The starting nanobody was modelled against a largely helical face of a carboxymuconolactone decarboxylase-like domain-containing protein from Streptococcus. All structures and outcomes here came from prediction, not measurement, and real binding may differ.

Target sequence: MTQSRFDIGLEKFAEIDGELGQATKENLDQISPDLSRMVIEMFGDVYKREGLPLRTRELIAISTLLAMGGCEEQLRMHTYAALSAGVTKEEIVEILIQDINYCGIARVLNAAKVIKDVLA

Starting nanobody: QVQLVESGGGLVQAGGSLRLSCAASGSNSRFNIMGWYRQAPGKERELVAAIAYAGTTDYADSVKGRFTISRDNAKNTVYLQMNSLKPEDTAVYYCNFRVLVLRGGSFLIEDYWGKGTPVTVSS

Numbering is sequential along each chain, not an antibody scheme. The binder's CDR1 lay against target residues E15 to L20, with F31 also reaching the helix that carries M77 and Y80. CDR2 met target S84 to K89, where binder D58 formed a salt bridge with K89. CDR3 stretched from target A23 past E73 to V118. The baseline below means the best design so far.

## Variant 1: positions 31 and 98

The edits were F to L at position 31 and R to D at position 98. F31 had packed against target I16, D17, L20, M77, Y80, A81 and S84, while R98 hydrogen-bonded to the D117 backbone. In the model, the pair appeared neutral and was not kept. L31 lost L20, M77 and S84, and D98 made a backbone hydrogen bond with Y80. Opposing effects may have cancelled.

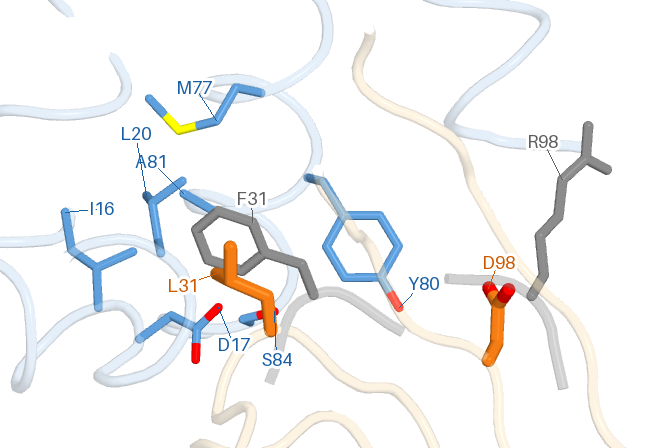
F to L at 31 and R to D at 98 near target L20, M77 and Y80, with old side chains gray, new ones orange and target residues blue. Only one of the repeated predictions is pictured each time, with dashes for its possible hydrogen bonds; the description keeps to bonds found in a majority of the models.

## Variant 2: position 32

N to H at position 32 replaced a CDR1 residue that only grazed target Y80. In silico, it looked like a downgrade. No reliable pose emerged, and so faint an original contact does not explain why.

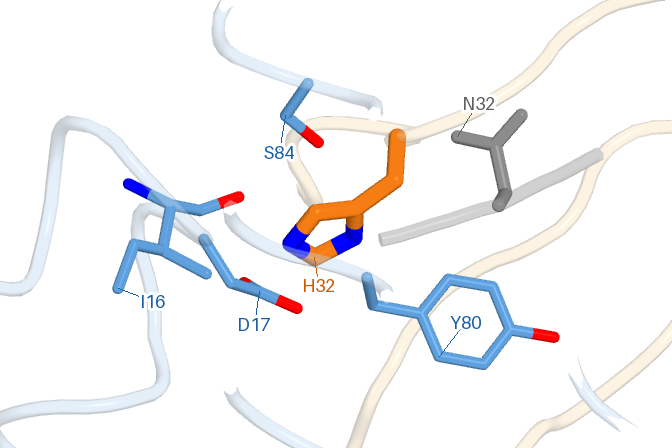
N to H at 32, near target Y80 and S84.

## Variant 3: position 31

F to H at position 31 altered the ring lying among target L20, M77 and Y80. This one was a drop, predicted to bind worse. The model could not place it with confidence; histidine was probably too polar for this mostly hydrophobic patch.

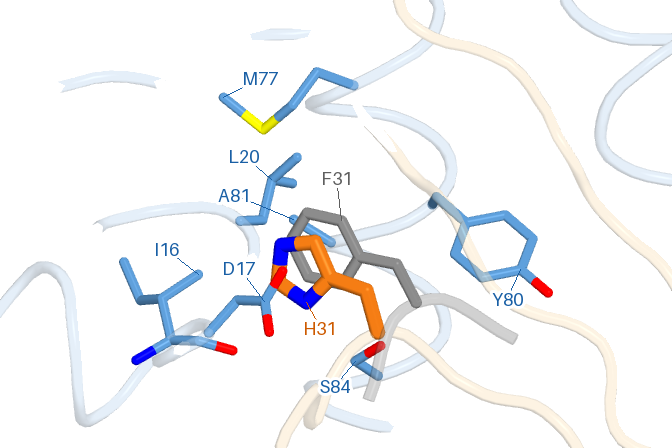
F to H at 31, with target L20, M77 and Y80.

## Variant 4: position 54

A to G at position 54 removed a CDR2 methyl group resting on target S84. With glycine in place, the binder was predicted to outbind the baseline, and replaced it. G54 brushed L83, S84 and G86. Losing the side chain plausibly let the loop settle against the helix end.

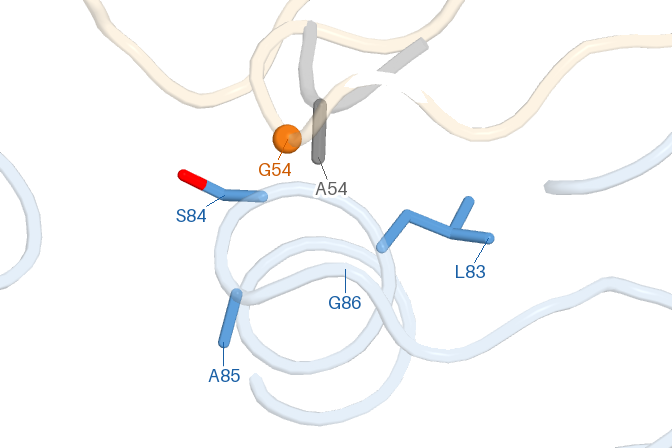
A to G at 54, beside target L83 to G86.

## Variant 5: positions 52 and 106

A to V at position 52 came with S to N at position 106. The old residues had lightly touched target L83 and E73, respectively. This variant was a weaker predicted binder and had no dependable pose. Either larger side chain could have crowded the interface.

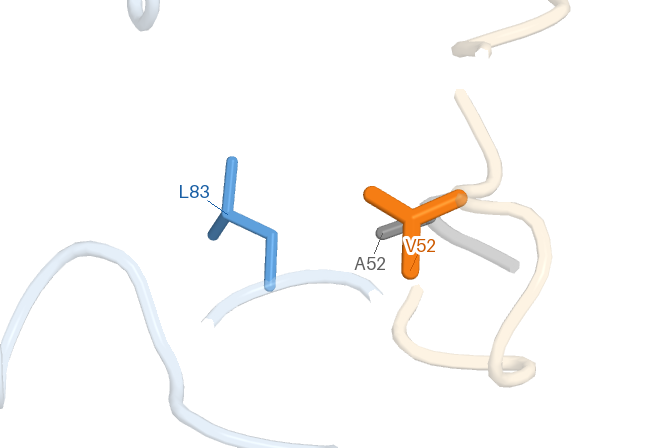
A to V at 52, next to target L83.

## Variant 6: position 31

F to L at position 31 returned alone, now alongside G54, replacing the ring that spanned target I16 to S84. The edit appeared to boost predicted binding and was carried forward. L31 kept D17, Y80 and A81, and binder Y53 gained packing on S84, though CDR3 lost some contact with R76 and V118. A smaller hydrophobe may have let the neighbouring loops seat better.

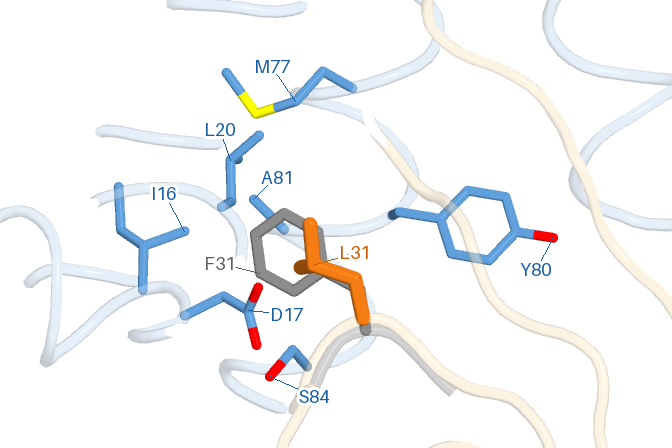
F to L at 31, among target D17, Y80 and A81.

## Variant 7: position 54

G to L at position 54 changed a residue whose backbone by now hydrogen-bonded to that of target L83. Checked computationally, it looked like a major downgrade, with no trustworthy pose. Since even alanine had trailed glycine, there was probably no room for leucine.

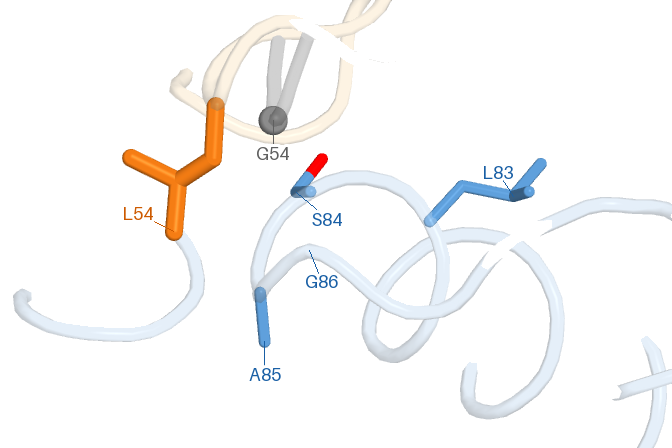
G to L at 54, by target L83 and S84.

## Variant 8: positions 29 and 98

The edits were S to A at position 29 and R to L at position 98. S29 had hydrogen-bonded to target D17, and R98 to the D117 and A120 backbones. The pair was a drop, predicted to bind far worse, and found no convincing pose. Neither new side chain can hydrogen-bond, but the blame could not be divided.

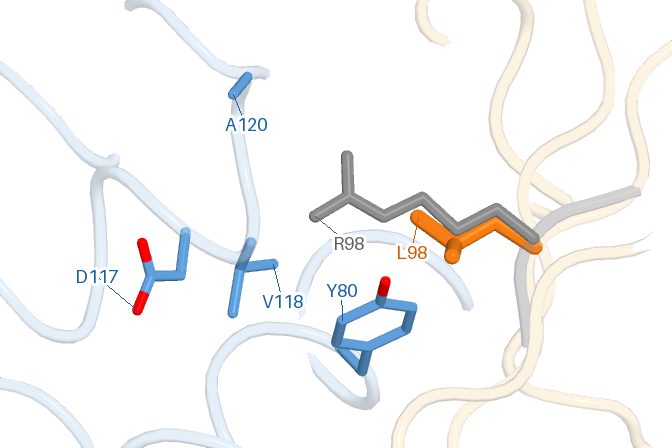
R to L at 98, laid onto the earlier pose near target D117 and A120.

## Variant 9: positions 28 and 107

N to H at position 28 accompanied F to L at position 107. N28 had packing and a backbone hydrogen bond with target E19; F107 lay on L20, E73 and M77, its backbone bonded to E73. With both edits, the binder was expected to outbind the baseline, so both stayed. H28 preserved the E19 contacts. L107 gave up L20 but added a backbone bond to R76, while binder R98 lost A120. Leucine may have eased the backbone closer, though neither edit was tested alone.

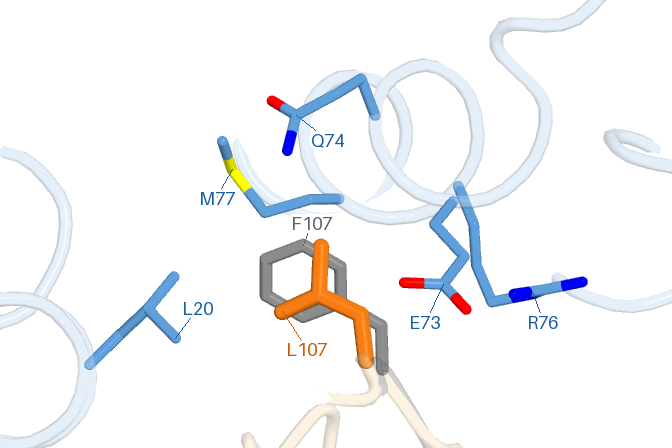
F to L at 107, with target L20, E73, R76 and M77.

## Variant 10: position 33

I to Y at position 33 enlarged a residue packed on target Y80. The result was a weaker predicted binder. Y33 reached L83, L119 and A120 instead, and CDR3 picked up L20 and D117. The new contacts apparently did not make up for leaving Y80.

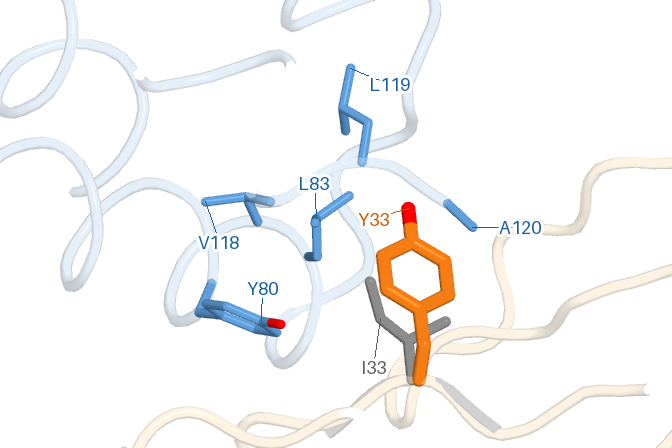
I to Y at 33, near target Y80, L83 and L119.

## Variant 11: positions 30 and 98

R to E at position 30 was paired with R to K at position 98. R30 had hydrogen-bonded to the target E15 backbone and, through its own backbone, to D17 and S84; R98 only skimmed Y80 and the C-terminal residues. Together they appeared to compromise predicted binding severely, leaving the pose unresolved. Placing glutamate near acidic E15 and D17 was the likelier problem, though it was not isolated.

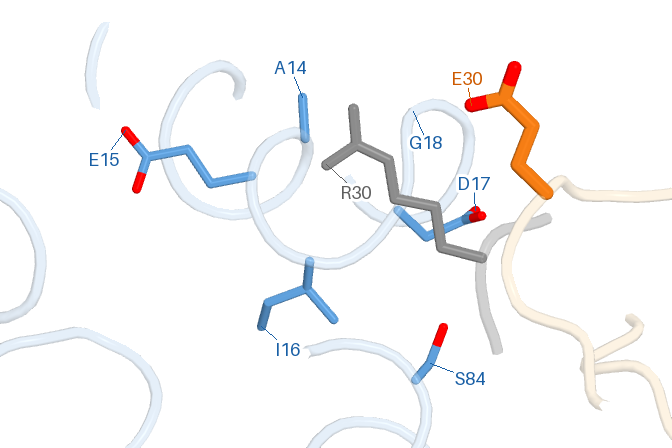
R to E at 30, beside target E15 and D17.

## Variant 12: position 102

L to F at position 102 changed a CDR3 residue sitting on target A23 and N27. In silico, this looked like a steep downgrade. F102 touched the same residues, but binder L107 lost its backbone bond to E73, suggesting that the ring displaced the loop.

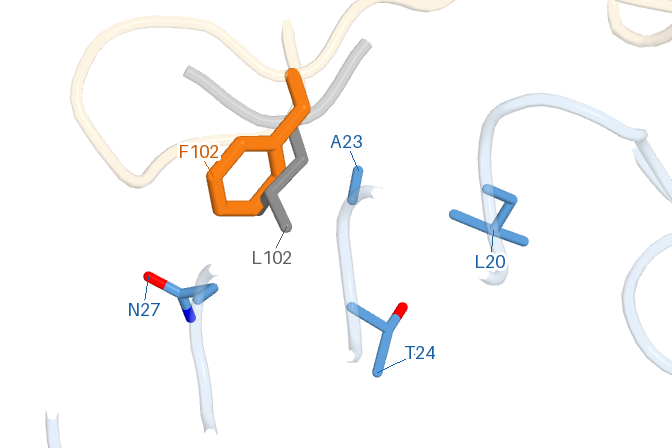
L to F at 102, against target A23 and N27.

## Variant 13: position 56

T to L at position 56 replaced a residue packed on target T88. Another drop: predicted binding was much worse. L56 touched T88 and K89, but binder G54 lost its bond to L83. The longer side chain may have pried CDR2 away.

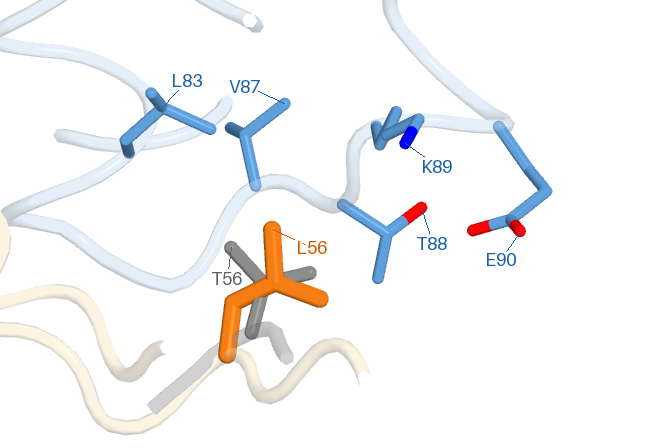
T to L at 56, near target T88 and K89.

## Variant 14: positions 56 and 107

The edits were T to A at position 56 and L to E at position 107. T56 had rested on target T88; L107 packed on E73 and M77, with backbone bonds to E73 and R76. So edited, the binder was predicted to underperform the baseline badly. A56 made only glancing contact, while E107 lost M77 and the backbone bonds and sat near the like-charged E73. Lost packing and repulsion could both have contributed.

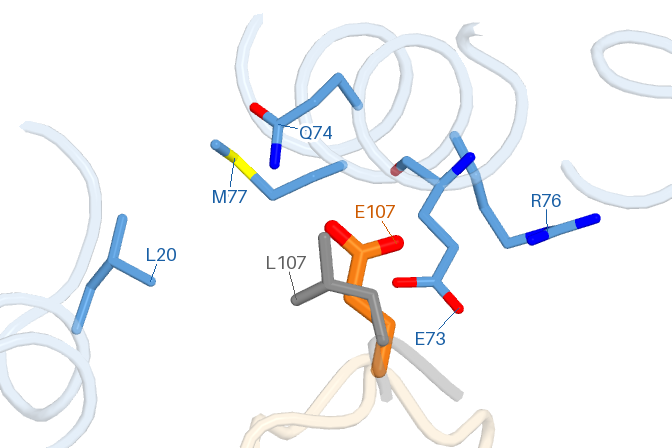
L to E at 107, by target E73, R76 and M77.

## Variant 15: position 31

L to Y at position 31 swapped out the leucine on target D17, L20, Y80 and A81. This variant was a far weaker predicted binder. Y31 shifted toward E15, I16 and S84, abandoning L20 and Y80, and binder R30 and L107 each lost a backbone bond. Since phenylalanine had fitted, the added hydroxyl was the likely trouble.

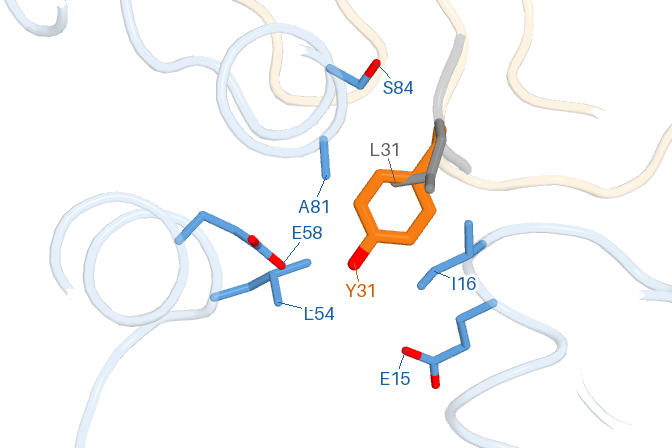
L to Y at 31 near target E15, I16, A81 and S84, with the old binder laid onto the new pose.

## Variant 16: positions 54 and 107

G to H at position 54 came with L to D at position 107. G54 had made a backbone bond with target L83, and L107 with E73 and R76. In the model, binding appeared heavily compromised, and no pose was credible. Bulk at 54 and an acid near E73 both echoed earlier losses, so either could have been responsible.

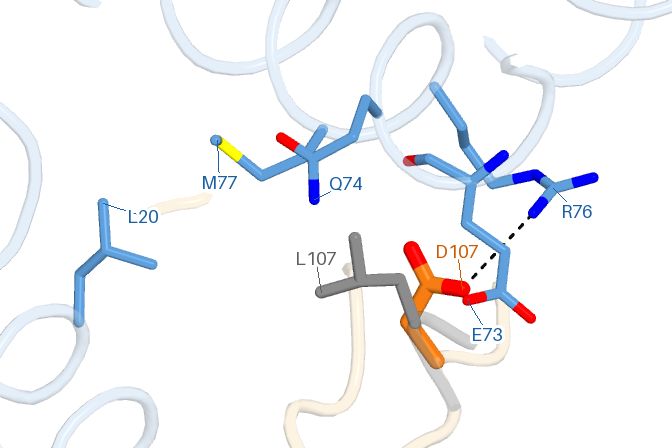
L to D at 107, near target E73 and M77.

## Variant 17: position 31

L to A at position 31 trimmed the side chain contacting target D17, L20, Y80 and A81. Computationally, it looked like a large downgrade, and its placement was uncertain. Alanine was presumably too short to fill the patch.

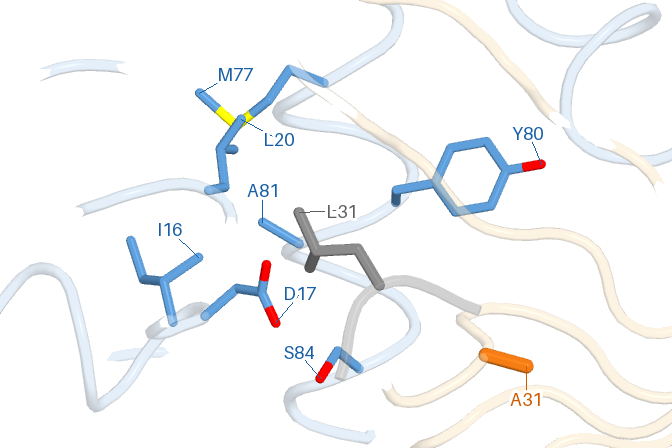
L to A at 31, laid onto the earlier pose by target L20, Y80 and A81.

## Variant 18: positions 108 and 109

The edits were L to I at position 108, which had no persistent target contact, and I to P at position 109, which had packed on target R76 and Y80. The pair was a keeper, predicted to bind better. I108 stayed off the target and P109 barely reached it. Binder L107 regained L20 but lost its R76 bond, and H28 lost its E19 packing. The contacts do not explain the gain; proline may have stiffened CDR3, but the edits were not separated.

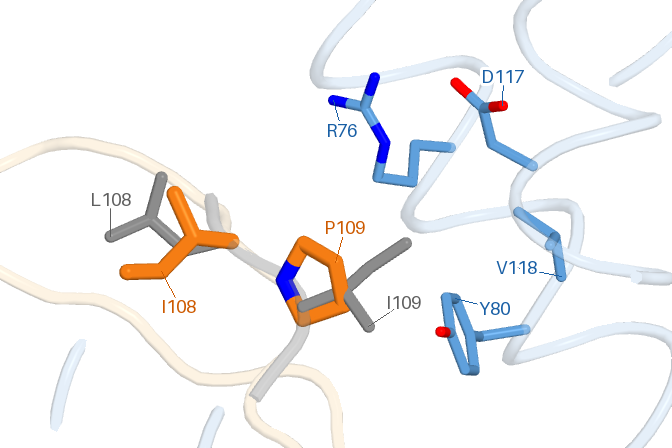
L to I at 108 and I to P at 109, near target R76 and Y80.

## What the predictions favor

Variant 18 was the best overall, carrying H28, L31, G54, L107, I108 and P109. It was predicted to bind far better than the start, with moderate confidence in its interface.

Final nanobody: QVQLVESGGGLVQAGGSLRLSCAASGSHSRLNIMGWYRQAPGKERELVAAIAYGGTTDYADSVKGRFTISRDNAKNTVYLQMNSLKPEDTAVYYCNFRVLVLRGGSLIPEDYWGKGTPVTVSS

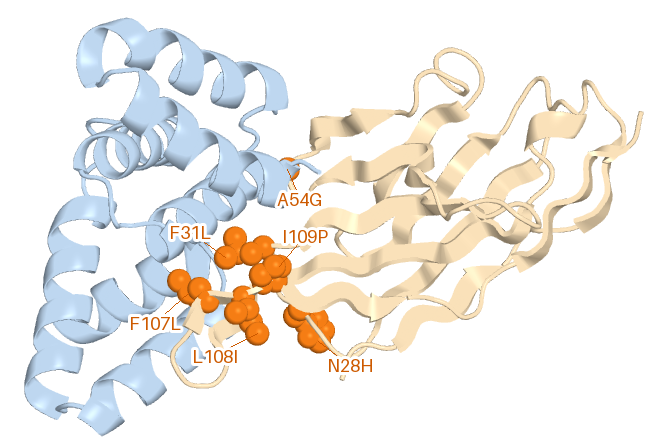
The final complex, with the target pale blue, the binder pale orange and the changed side chains as orange spheres.

The predictions favored medium-sized aliphatic side chains on the target's L20, M77 and Y80 surface: leucine at binder positions 31 and 107, isoleucine at 33, and the unedited L100. Leucine also suited 102, over target A23 and N27. In CDR2 they favored glycine at 54, bonding to the target L83 backbone, and threonine at 56 against T88. The best design also retained polar contacts from binder S29, R30, D58 and R98 to target D17, E15, K89 and D117, respectively, though none was tested alone.

They argued against polar rings or alanine at 31, histidine at 32, and extra bulk at 33, 54, 56 or 102. Acids at 30 or 107, facing the target's own acidic residues, also look best avoided, although that evidence came from paired edits.